# Designing a nanobody against a bacterial hemerythrin domain protein

The target is a hemerythrin domain-containing protein from a Pseudonocardiaceae bacterium, possibly just one domain of it: MSTLREHDLITVLSEDHRAVEQAFEQLQDRQGSSTQRSTLARDVAAALRRHAEAEERHLYPLVRRELPDGAARADRELSEHAEAERVMADLAQVGSGDERFETLVAELVGLVRNHVQEEEHELFPRLVQAVPAGTLRELGTYARQVTDSDLTPSPGRRGPV

The starting nanobody (VHH) is: QVQLQESGGGLEQAGDSLRLSCAASGLTYRMSRIGWFRQAPGKEREFVAYIYRGLSSTYYTNSVKGRFTISRDNAKNTVYLQMNSLKPEDTAVYYCARLRGAGKYVTVEDADYWGQGTQVTVSS

Predicted structure:
Amino acid sequence: MSTLREHDLITVLSEDHRAVEQAFEQLQDRQGSSTQRSTLARDVAAALRRHAEAEERHLYPLVRRELPDGAARADRELSEHAEAERVMADLAQVGSGDERFETLVAELVGLVRNHVQEEEHELFPRLVQAVPAGTLRELGTYARQVTDSDLTPSPGRRGPV
Amino acid sequence: QVQLQESGGGLEQAGDSLRLSCAASGLTYRMSRIGWFRQAPGKEREFVAYIYRGLSSTYYTNSVKGRFTISRDNAKNTVYLQMNSLKPEDTAVYYCARLRGAGKYVTVEDADYWGQGTQVTVSS
């Protein structure tokens, strides 16, 4: 908390997107030991679950309230989270030496990249125009708490993606 | 307050290995990057490598790929730089830094906290 400035909701979520994208690039490189690749996939899934939780708690209620098409858009995003969760659950059942590992990684990467593209290029700019900057900064603080809680995940806990 | 302290520097011969440590302290372990930079005498400080807190993903400048490995031990709040196959051009003061933002390509302007540095000298 000793940073010189706060980040708003858009910045917090976008930073997560960049971190996940770098991990995807490493997974798709297909180099590294089976253990290293499985560890990275597990780390990415955990990060995506926390990211999805922050969106569900702080982004999509804002979308429903502030945008004309907000309810339909938020419902679609929740369906995309559920789809990604199914893929992550399947991915957790295979090691990186399994033939299905690469197929599931490619599927997860595709789902998340499309989701991020729509958020960053269409949804986020609309929210910046519609929502006061102070509100976005406040929500950013709350979202950061959700996404930075990686030290205390409970066993068996899963949020929507 | 984030505080960073490097250790492990020393004098090595070309071809040798050395491991640097960066002890971090602060109130909260956040989704940010910890990186290594280096500054050779008379040169500008340059990026070496970084790692994300909650991920195993890493990034390296081209001149150290395949020779240096960055890693972390979250239980000890420590980031390591394993430097193998050292060359005289690796001679520099090595700095640990916390990086703000998420841009793939990193410069000194992306660091918001710095350590004091540790000297690495590699002789022929």
């Amino acid at each position: 908390m000793s940073t010189l400035r706060e980040h708003d909701l858009i910045t917090v979520l976008s930073e997560d997107h960049r971190a996940v994208e770098q991990a995807f690039e490493q997974l798709q490189d297909r180099q590294g030991s089976s253990t290293q690749r499985s560890t990275l996939a597990r780390d990415v899934a955990a990060a995506l679950r926390r990211h999805a939780e922050a969106e569900e708690r702080h982004l999509y209620p804002l979308v429903r309230r502030e945008l004309p098409d907000g309810a339909a858009r938020a419902d679609r995003e929740l369906s995309e989270h559920a789809e990604a969760e199914r893929v992550m659950a399947d991915l957790a059942q295979v090691g990186s030496g399994d033939e299905r590992f690469e197929t599931l990684v490619a599927e997860l990467v595709g789902l998340v990249r499309n989701h991020v593209q729509e958020e960053e290029h269409e949804l986020f700019p609309r929210l910046v125009q519609a929502v006061p900057a102070g509100t976005l900064r406040e929500l950013g603080t709350y979202a950061r708490q959700v996404t930075d809680s990686d030290l205390t995940p409970s066993p068996g806990r899963r949020g929507p993606v | 307050q984030v505080q960073l302290q490097e250790s492990g520097g020393g004098l090595e011969q070309a071809g040798d290995s050395l491991r640097l440590s960066c002890a971090a302290s602060g109130l909260t372990y956040r989704m940010s990057r910890i990186g290594w930079f280096r500054q050779a005498p008379g040169k500008e400080r340059e990026f070496v490598a970084y790692i994300y807190r909650g991920l195993s993903s890493t990034y390296y400048t081209n001149s150290v790929k395949g020779r240096f490995t960055i890693s972390r031990d979250n239980a000890k709040n420590t980031v390591y730089l394993q430097m193998n196959s050292l060359k005289p051009e690796d001679t520099a003061v090595y700095y640990c830094a916390r990086l703000r933002g998420a841009g793939k390509y990193v410069t000194v302007e992306d660091a918001d906290y710095w350590g004091q540095g540790t000297q690495v000298t590699v002789s022929s």

The site is mostly helical. On the target, Ala19, Ala23, Leu40 and Val44 offer a nonpolar patch, surrounded by polar residues such as Glu15, Gln22, Glu25, Gln26, Asp43 and Asp148. The starting binder meets the patch with CDR2, while CDR1 reaches Asp148 and CDR3 touches Glu15, Arg18 and Glu25.

Every structure and binding effect here comes from computer prediction, not measurement. Residues are numbered sequentially along each chain, not by an antibody scheme.

## 1. T58K

According to the prediction, the T58K mutant binds worse than the starting design. Binder Thr58, in CDR2, makes a backbone hydrogen bond to target Gln26. With lysine there, the complex cannot be modelled confidently. A long, charged side chain may fit poorly, but no specific contact can be blamed.

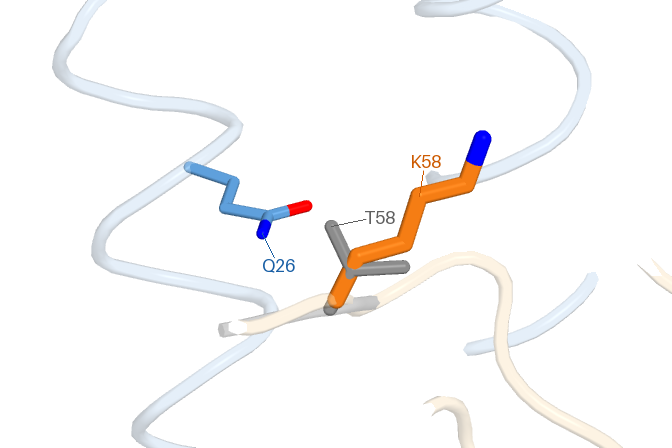
Close-up of T58K by target Gln26, with the old side chain gray, the new one orange and target residues blue. Each close-up shows one of several predicted models, with close polar atoms joined by dashes; only those that persist from model to model count as bonds in the text.

## 2. S57L

Mutant S57L comes back with predicted affinity sharply up. Binder Ser57, in CDR2, rests against target Ala23, whereas leucine also reaches Gln22, Gln26 and Leu40. The likely benefit is burying nonpolar surface that serine is too small to cover.

The whole binder shifts too. Its Tyr29 gains a hydrogen bond to target Asp16, and its Met31 settles against Ala19. It gives up Arg30's packing on Asp148, Thr58's hydrogen bond to Gln26 and framework Arg72's salt bridge with Asp43. S57L becomes the running best.

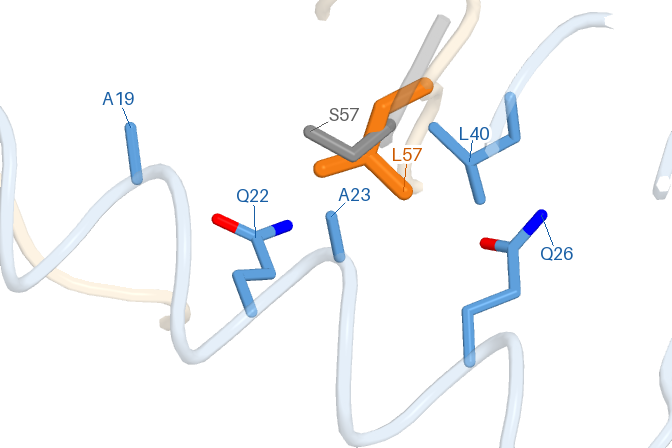
S57L with target Ala19, Gln22, Ala23, Gln26 and Leu40.

## 3. L27A

As for L27A on this binder, it is predicted to bind more tightly than the running best. Neither residue at this CDR1 position keeps steady contact with the target. Nearby, binder Arg30 gains a hydrogen bond to the backbone of target Ser149, while binder Tyr29 loses its bond to Asp16. The smaller side chain may let the loop settle differently. L27A is carried forward.

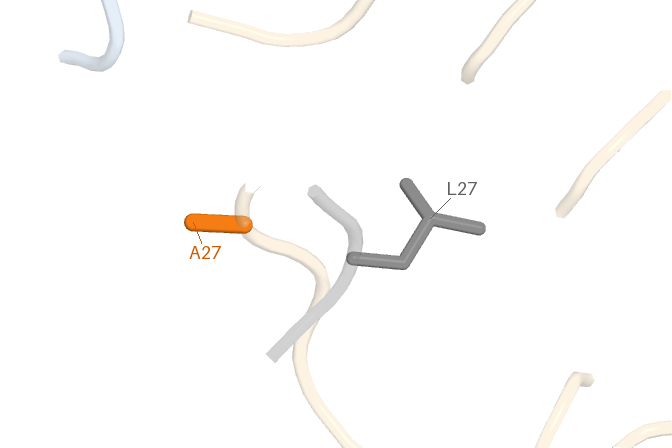
L27A, with the old binder laid onto the new pose and no target residue near enough to draw.

## 4. R30K

The prediction has R30K binding worse than the running best. In CDR1, binder Arg30 forms a salt bridge with target Asp150, hydrogen-bonds to Asp148 and the Ser149 backbone, and lies against Arg50 despite their like charges.

Lysine keeps the salt bridge and the Asp148 bond, and binder Met31 picks up contact with Asp16, but the Ser149 bond and Arg50 packing go. Charge alone seems insufficient: arginine's flat guanidinium group can stack and donate hydrogen bonds in several directions.

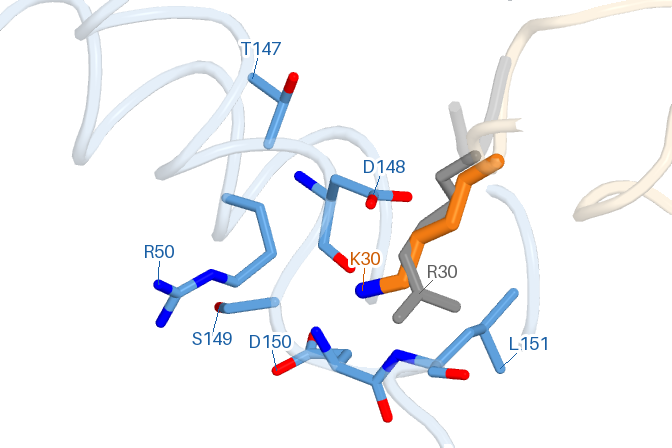
R30K with target Arg50 and the stretch from Thr147 to Leu151.

## 5. G103R

For mutant G103R, predicted affinity is down. Binder Gly103, in CDR3, just grazes target Arg18 and Gln22, and arginine finds no steady partner. The contacts explain little, though the loop may need glycine's flexibility.

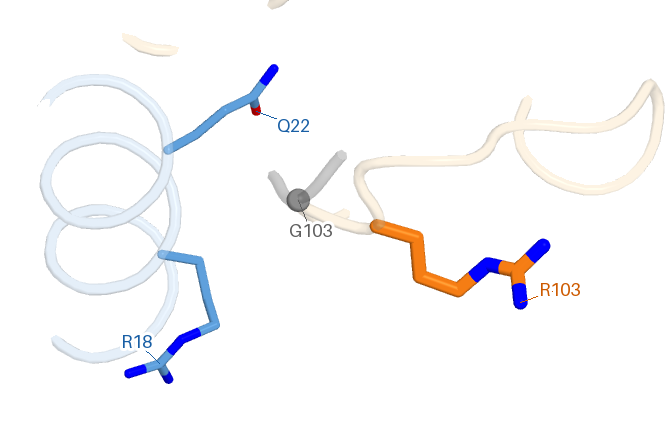
G103R with target Arg18 and Gln22.

## 6. T58A/D112Y

With T58A/D112Y, the binder is expected to hold the target more tightly than the running best. Binder Thr58 now only brushes target Gln22 and Gln26, and alanine still brushes Gln26. In CDR3, binder Asp112 has a backbone hydrogen bond to target Ser2, while tyrosine makes no steady contact.

Nothing here accounts for the gain, and neither change is tested alone. Both join the running best.

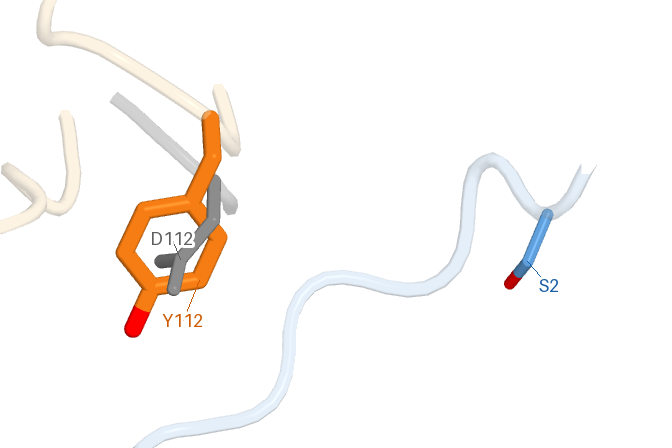
D112Y with target Ser2.

## 7. R30T

According to the prediction, R30T binds worse than the running best. Binder Arg30 by now hydrogen-bonds to the target backbone at Thr147, Asp148 and Ser149. Threonine holds on to Thr147 but loses the other bonds, the Asp150 salt bridge and the Arg50 packing, presumably because it is short and uncharged.

Elsewhere, binder Leu57 comes off target Leu40. New packing of binder Met31 on Ala47 and Ala102 on Arg18 does not appear to compensate.

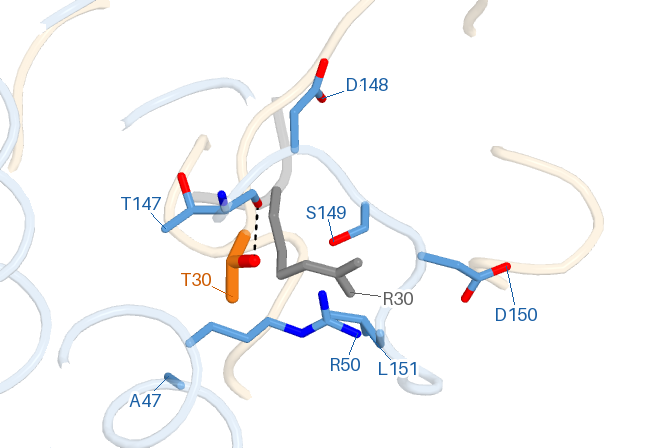
R30T with target Ala47, Arg50 and Thr147 through Leu151.

## 8. T28K

Mutant T28K shows a drop in predicted affinity. Threonine and lysine at this CDR1 position both make only glancing contact with target Asp148, so the added charge earns no salt bridge. Meanwhile binder Arg30 loses its bridge to Asp150, which may be the real cost.

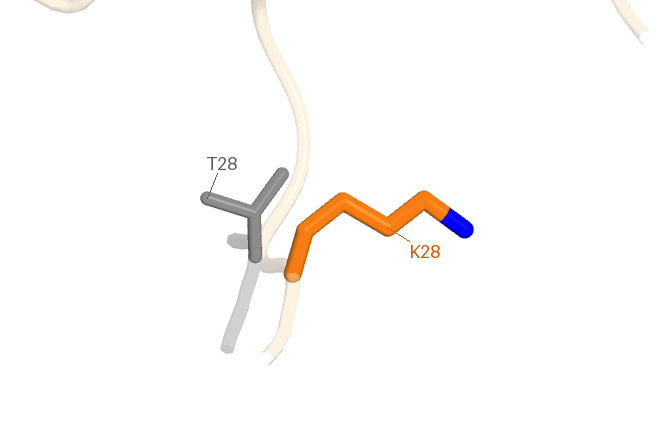
T28K, with no target residue near enough to draw.

## 9. Y29F/R53K

As for Y29F/R53K, the predicted binding is far looser than that of the running best. Binder Tyr29 lies against target Arg144, and phenylalanine keeps that contact and adds Asp148. In CDR2, neither Arg53 nor its lysine replacement steadily touches the target.

These contacts do not explain so large a loss. The tyrosine hydroxyl or the arginine might support a loop's shape, but the pair cannot tell us which.

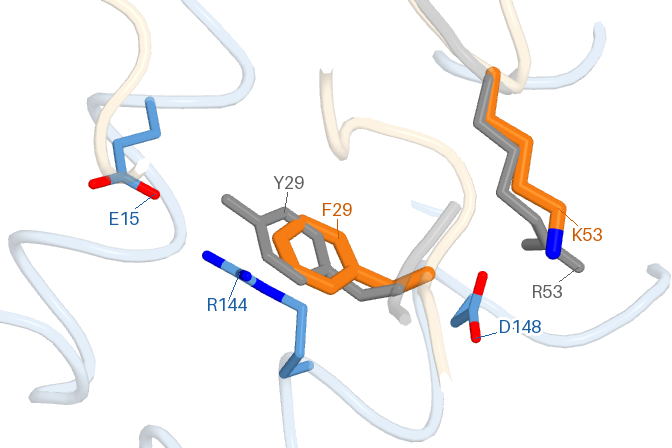
Y29F/R53K with target Glu15, Arg144 and Asp148.

## 10. G54K/L55M

The prediction puts G54K/L55M far below the running best. In CDR2, binder position 54 only skims target Asp43, whether glycine or lysine. Binder Leu55 sits against Ala19, Asp43 and Val44, and methionine trades Val44 for Ala23. Binder Ala102 gains contact with Arg18, while Arg30 loses its bond to Thr147.

Replacing glycine may strain the turn, or methionine may fill the patch less snugly. Either or both could be responsible.

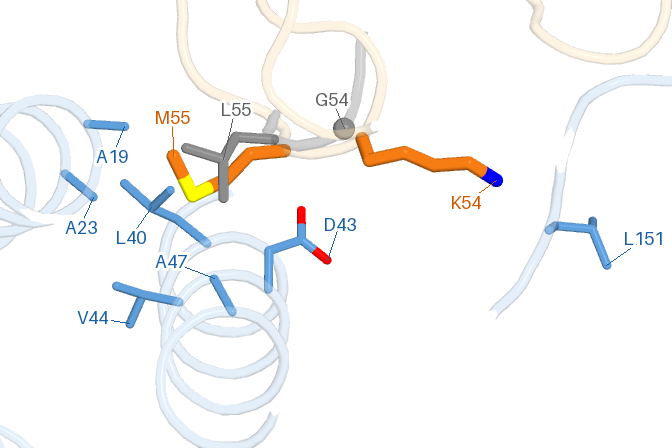
G54K/L55M with target residues including Ala19, Ala23, Asp43 and Val44.

## 11. K104Y

For mutant K104Y, predicted affinity falls steeply. Binder Lys104, in CDR3, forms a salt bridge with target Glu25. Neutral, bulky tyrosine cannot supply that pairing, and the mutant has no reliable modelled placement. This suggests the charge pair helps position the binder.

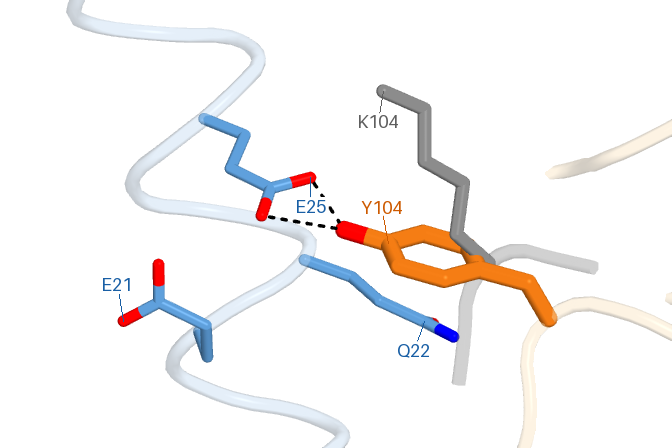
K104Y with target Glu21, Gln22 and Glu25.

## 12. R30H/M31H

With R30H/M31H, the binder is expected to hold far more loosely than the running best. Binder His30 contacts target Ala47, Arg50 and Thr147 and hydrogen-bonds to Arg50 and Asp148, but lacks arginine's bonds to the Thr147 and Ser149 backbone and its Asp150 salt bridge. Binder His31 hydrogen-bonds to Glu15 and Asp16, where methionine made only light contact.

Binder Leu57 again leaves Leu40, while Ala102 gains Arg18 and Tyr112 gains Leu4. Losing Arg30 is a plausible cause, given the earlier mutants, but His31 may contribute.

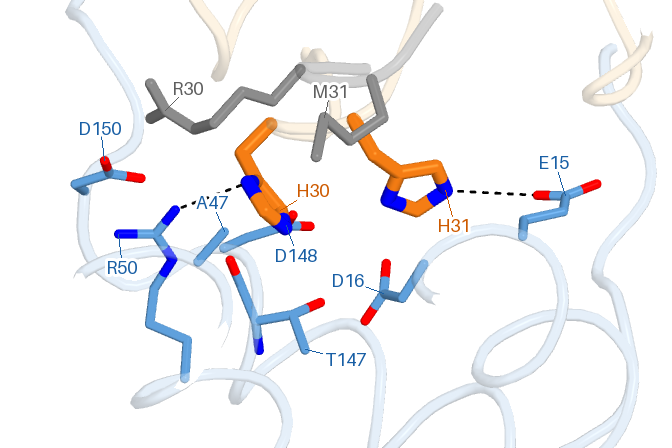
R30H/M31H with target residues including Glu15, Asp16, Arg50, Asp148 and Asp150.

## 13. A102F

According to the prediction, A102F binds far worse than the running best. Binder Ala102, in CDR3, rests on target Glu15, and phenylalanine reaches Arg18 as well. The extra contact does not explain the loss, although a large ring may crowd this charged edge of the site.

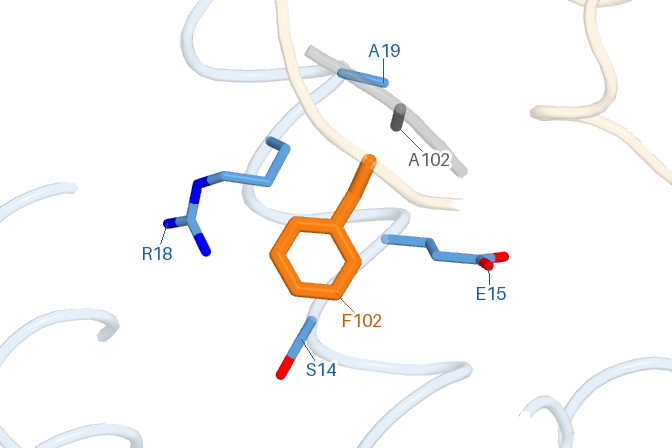
A102F with target Ser14, Glu15, Arg18 and Ala19.

## 14. L55I/L57T

Mutant L55I/L57T comes back with predicted affinity sharply down. Together, the binder's CDR2 leucines cover target Ala19, Ala23, Leu40 and Val44, and the mutant cannot be placed with confidence. Both replacements branch close to the backbone, and threonine is also shorter and more polar. Poorer coverage of the patch is likely, though the blame cannot be divided.

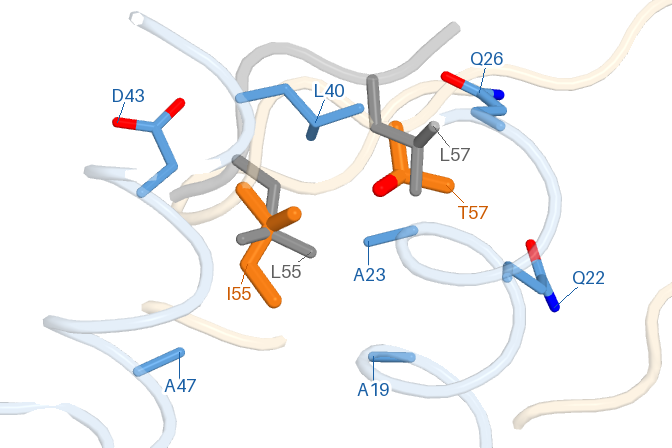
L55I/L57T with target residues including Ala19, Ala23, Gln26, Leu40 and Asp43.

## 15. Y50D/Y52W

As for Y50D/Y52W, it is predicted to bind far more loosely than the running best. In CDR2, binder Tyr50 and Tyr52 both hydrogen-bond to target Gln22, and Tyr52 also lies against Ala19 and Gln22. The mutant yields no trustworthy model of the complex. Aspartate is much shorter and tryptophan is bulkier with no hydroxyl, so either could disrupt the hold on Gln22.

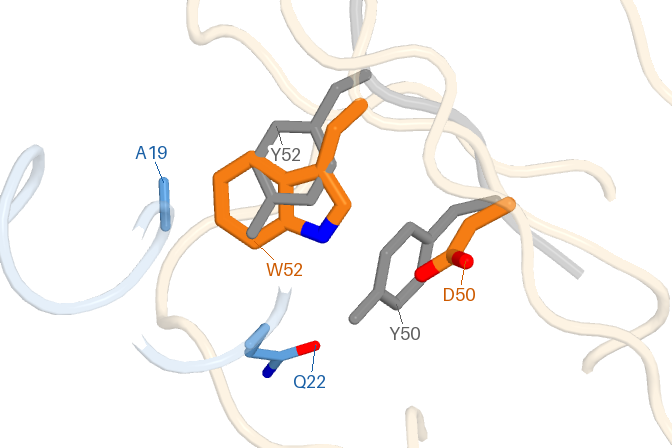
Y50D/Y52W with target Ala19 and Gln22.

## The resulting design

The best design carries L27A/S57L/T58A/D112Y. It has a confidently modelled interface and is predicted to bind far better than the start: QVQLQESGGGLEQAGDSLRLSCAASGATYRMSRIGWFRQAPGKEREFVAYIYRGLSLAYYTNSVKGRFTISRDNAKNTVYLQMNSLKPEDTAVYYCARLRGAGKYVTVEDAYYWGQGTQVTVSS

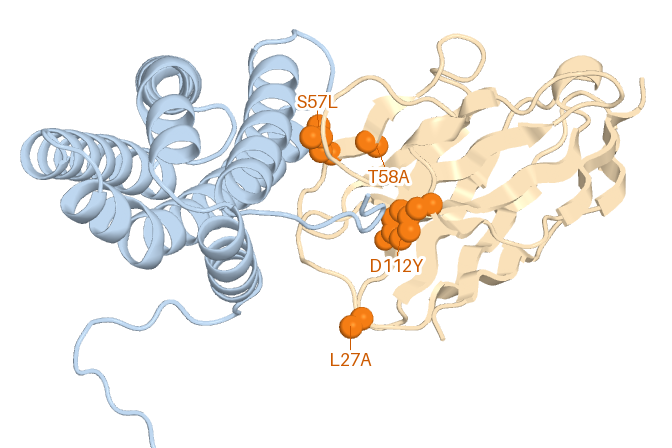
The whole final complex, with the target pale blue, the binder pale orange and the side chains that differ from the start as orange spheres.

## What this target wants from a binder

The predictions favor a CDR2 that covers the target's nonpolar patch. Leucine at binder position 57, reaching Ala23 and Leu40, has the clearest support. Beside it, Leu55 covers Ala19 and Val44, Ser56 hydrogen-bonds to Asp43, and Tyr50 and Tyr52 hold Gln22. Ser56 is untested, and the case for the others rests on paired changes.

At the edges, the predictions favor particular positive side chains: binder Lys104 for target Glu25, and Arg30 for Asp150 and the neighboring backbone, where lysine and threonine both fall short. They also favor small residues at binder positions 27, 102 and 103. Ala58 and Tyr112 are supported only as a pair, and Tyr29, Arg53 and Gly54 are safest left alone.

Avoid bulk at binder positions 102 and 103, and avoid adding positive charge just because the site has acidic residues. None of the lysines or arginines introduced here gains a new salt bridge, and every mutant carrying one is predicted to bind worse.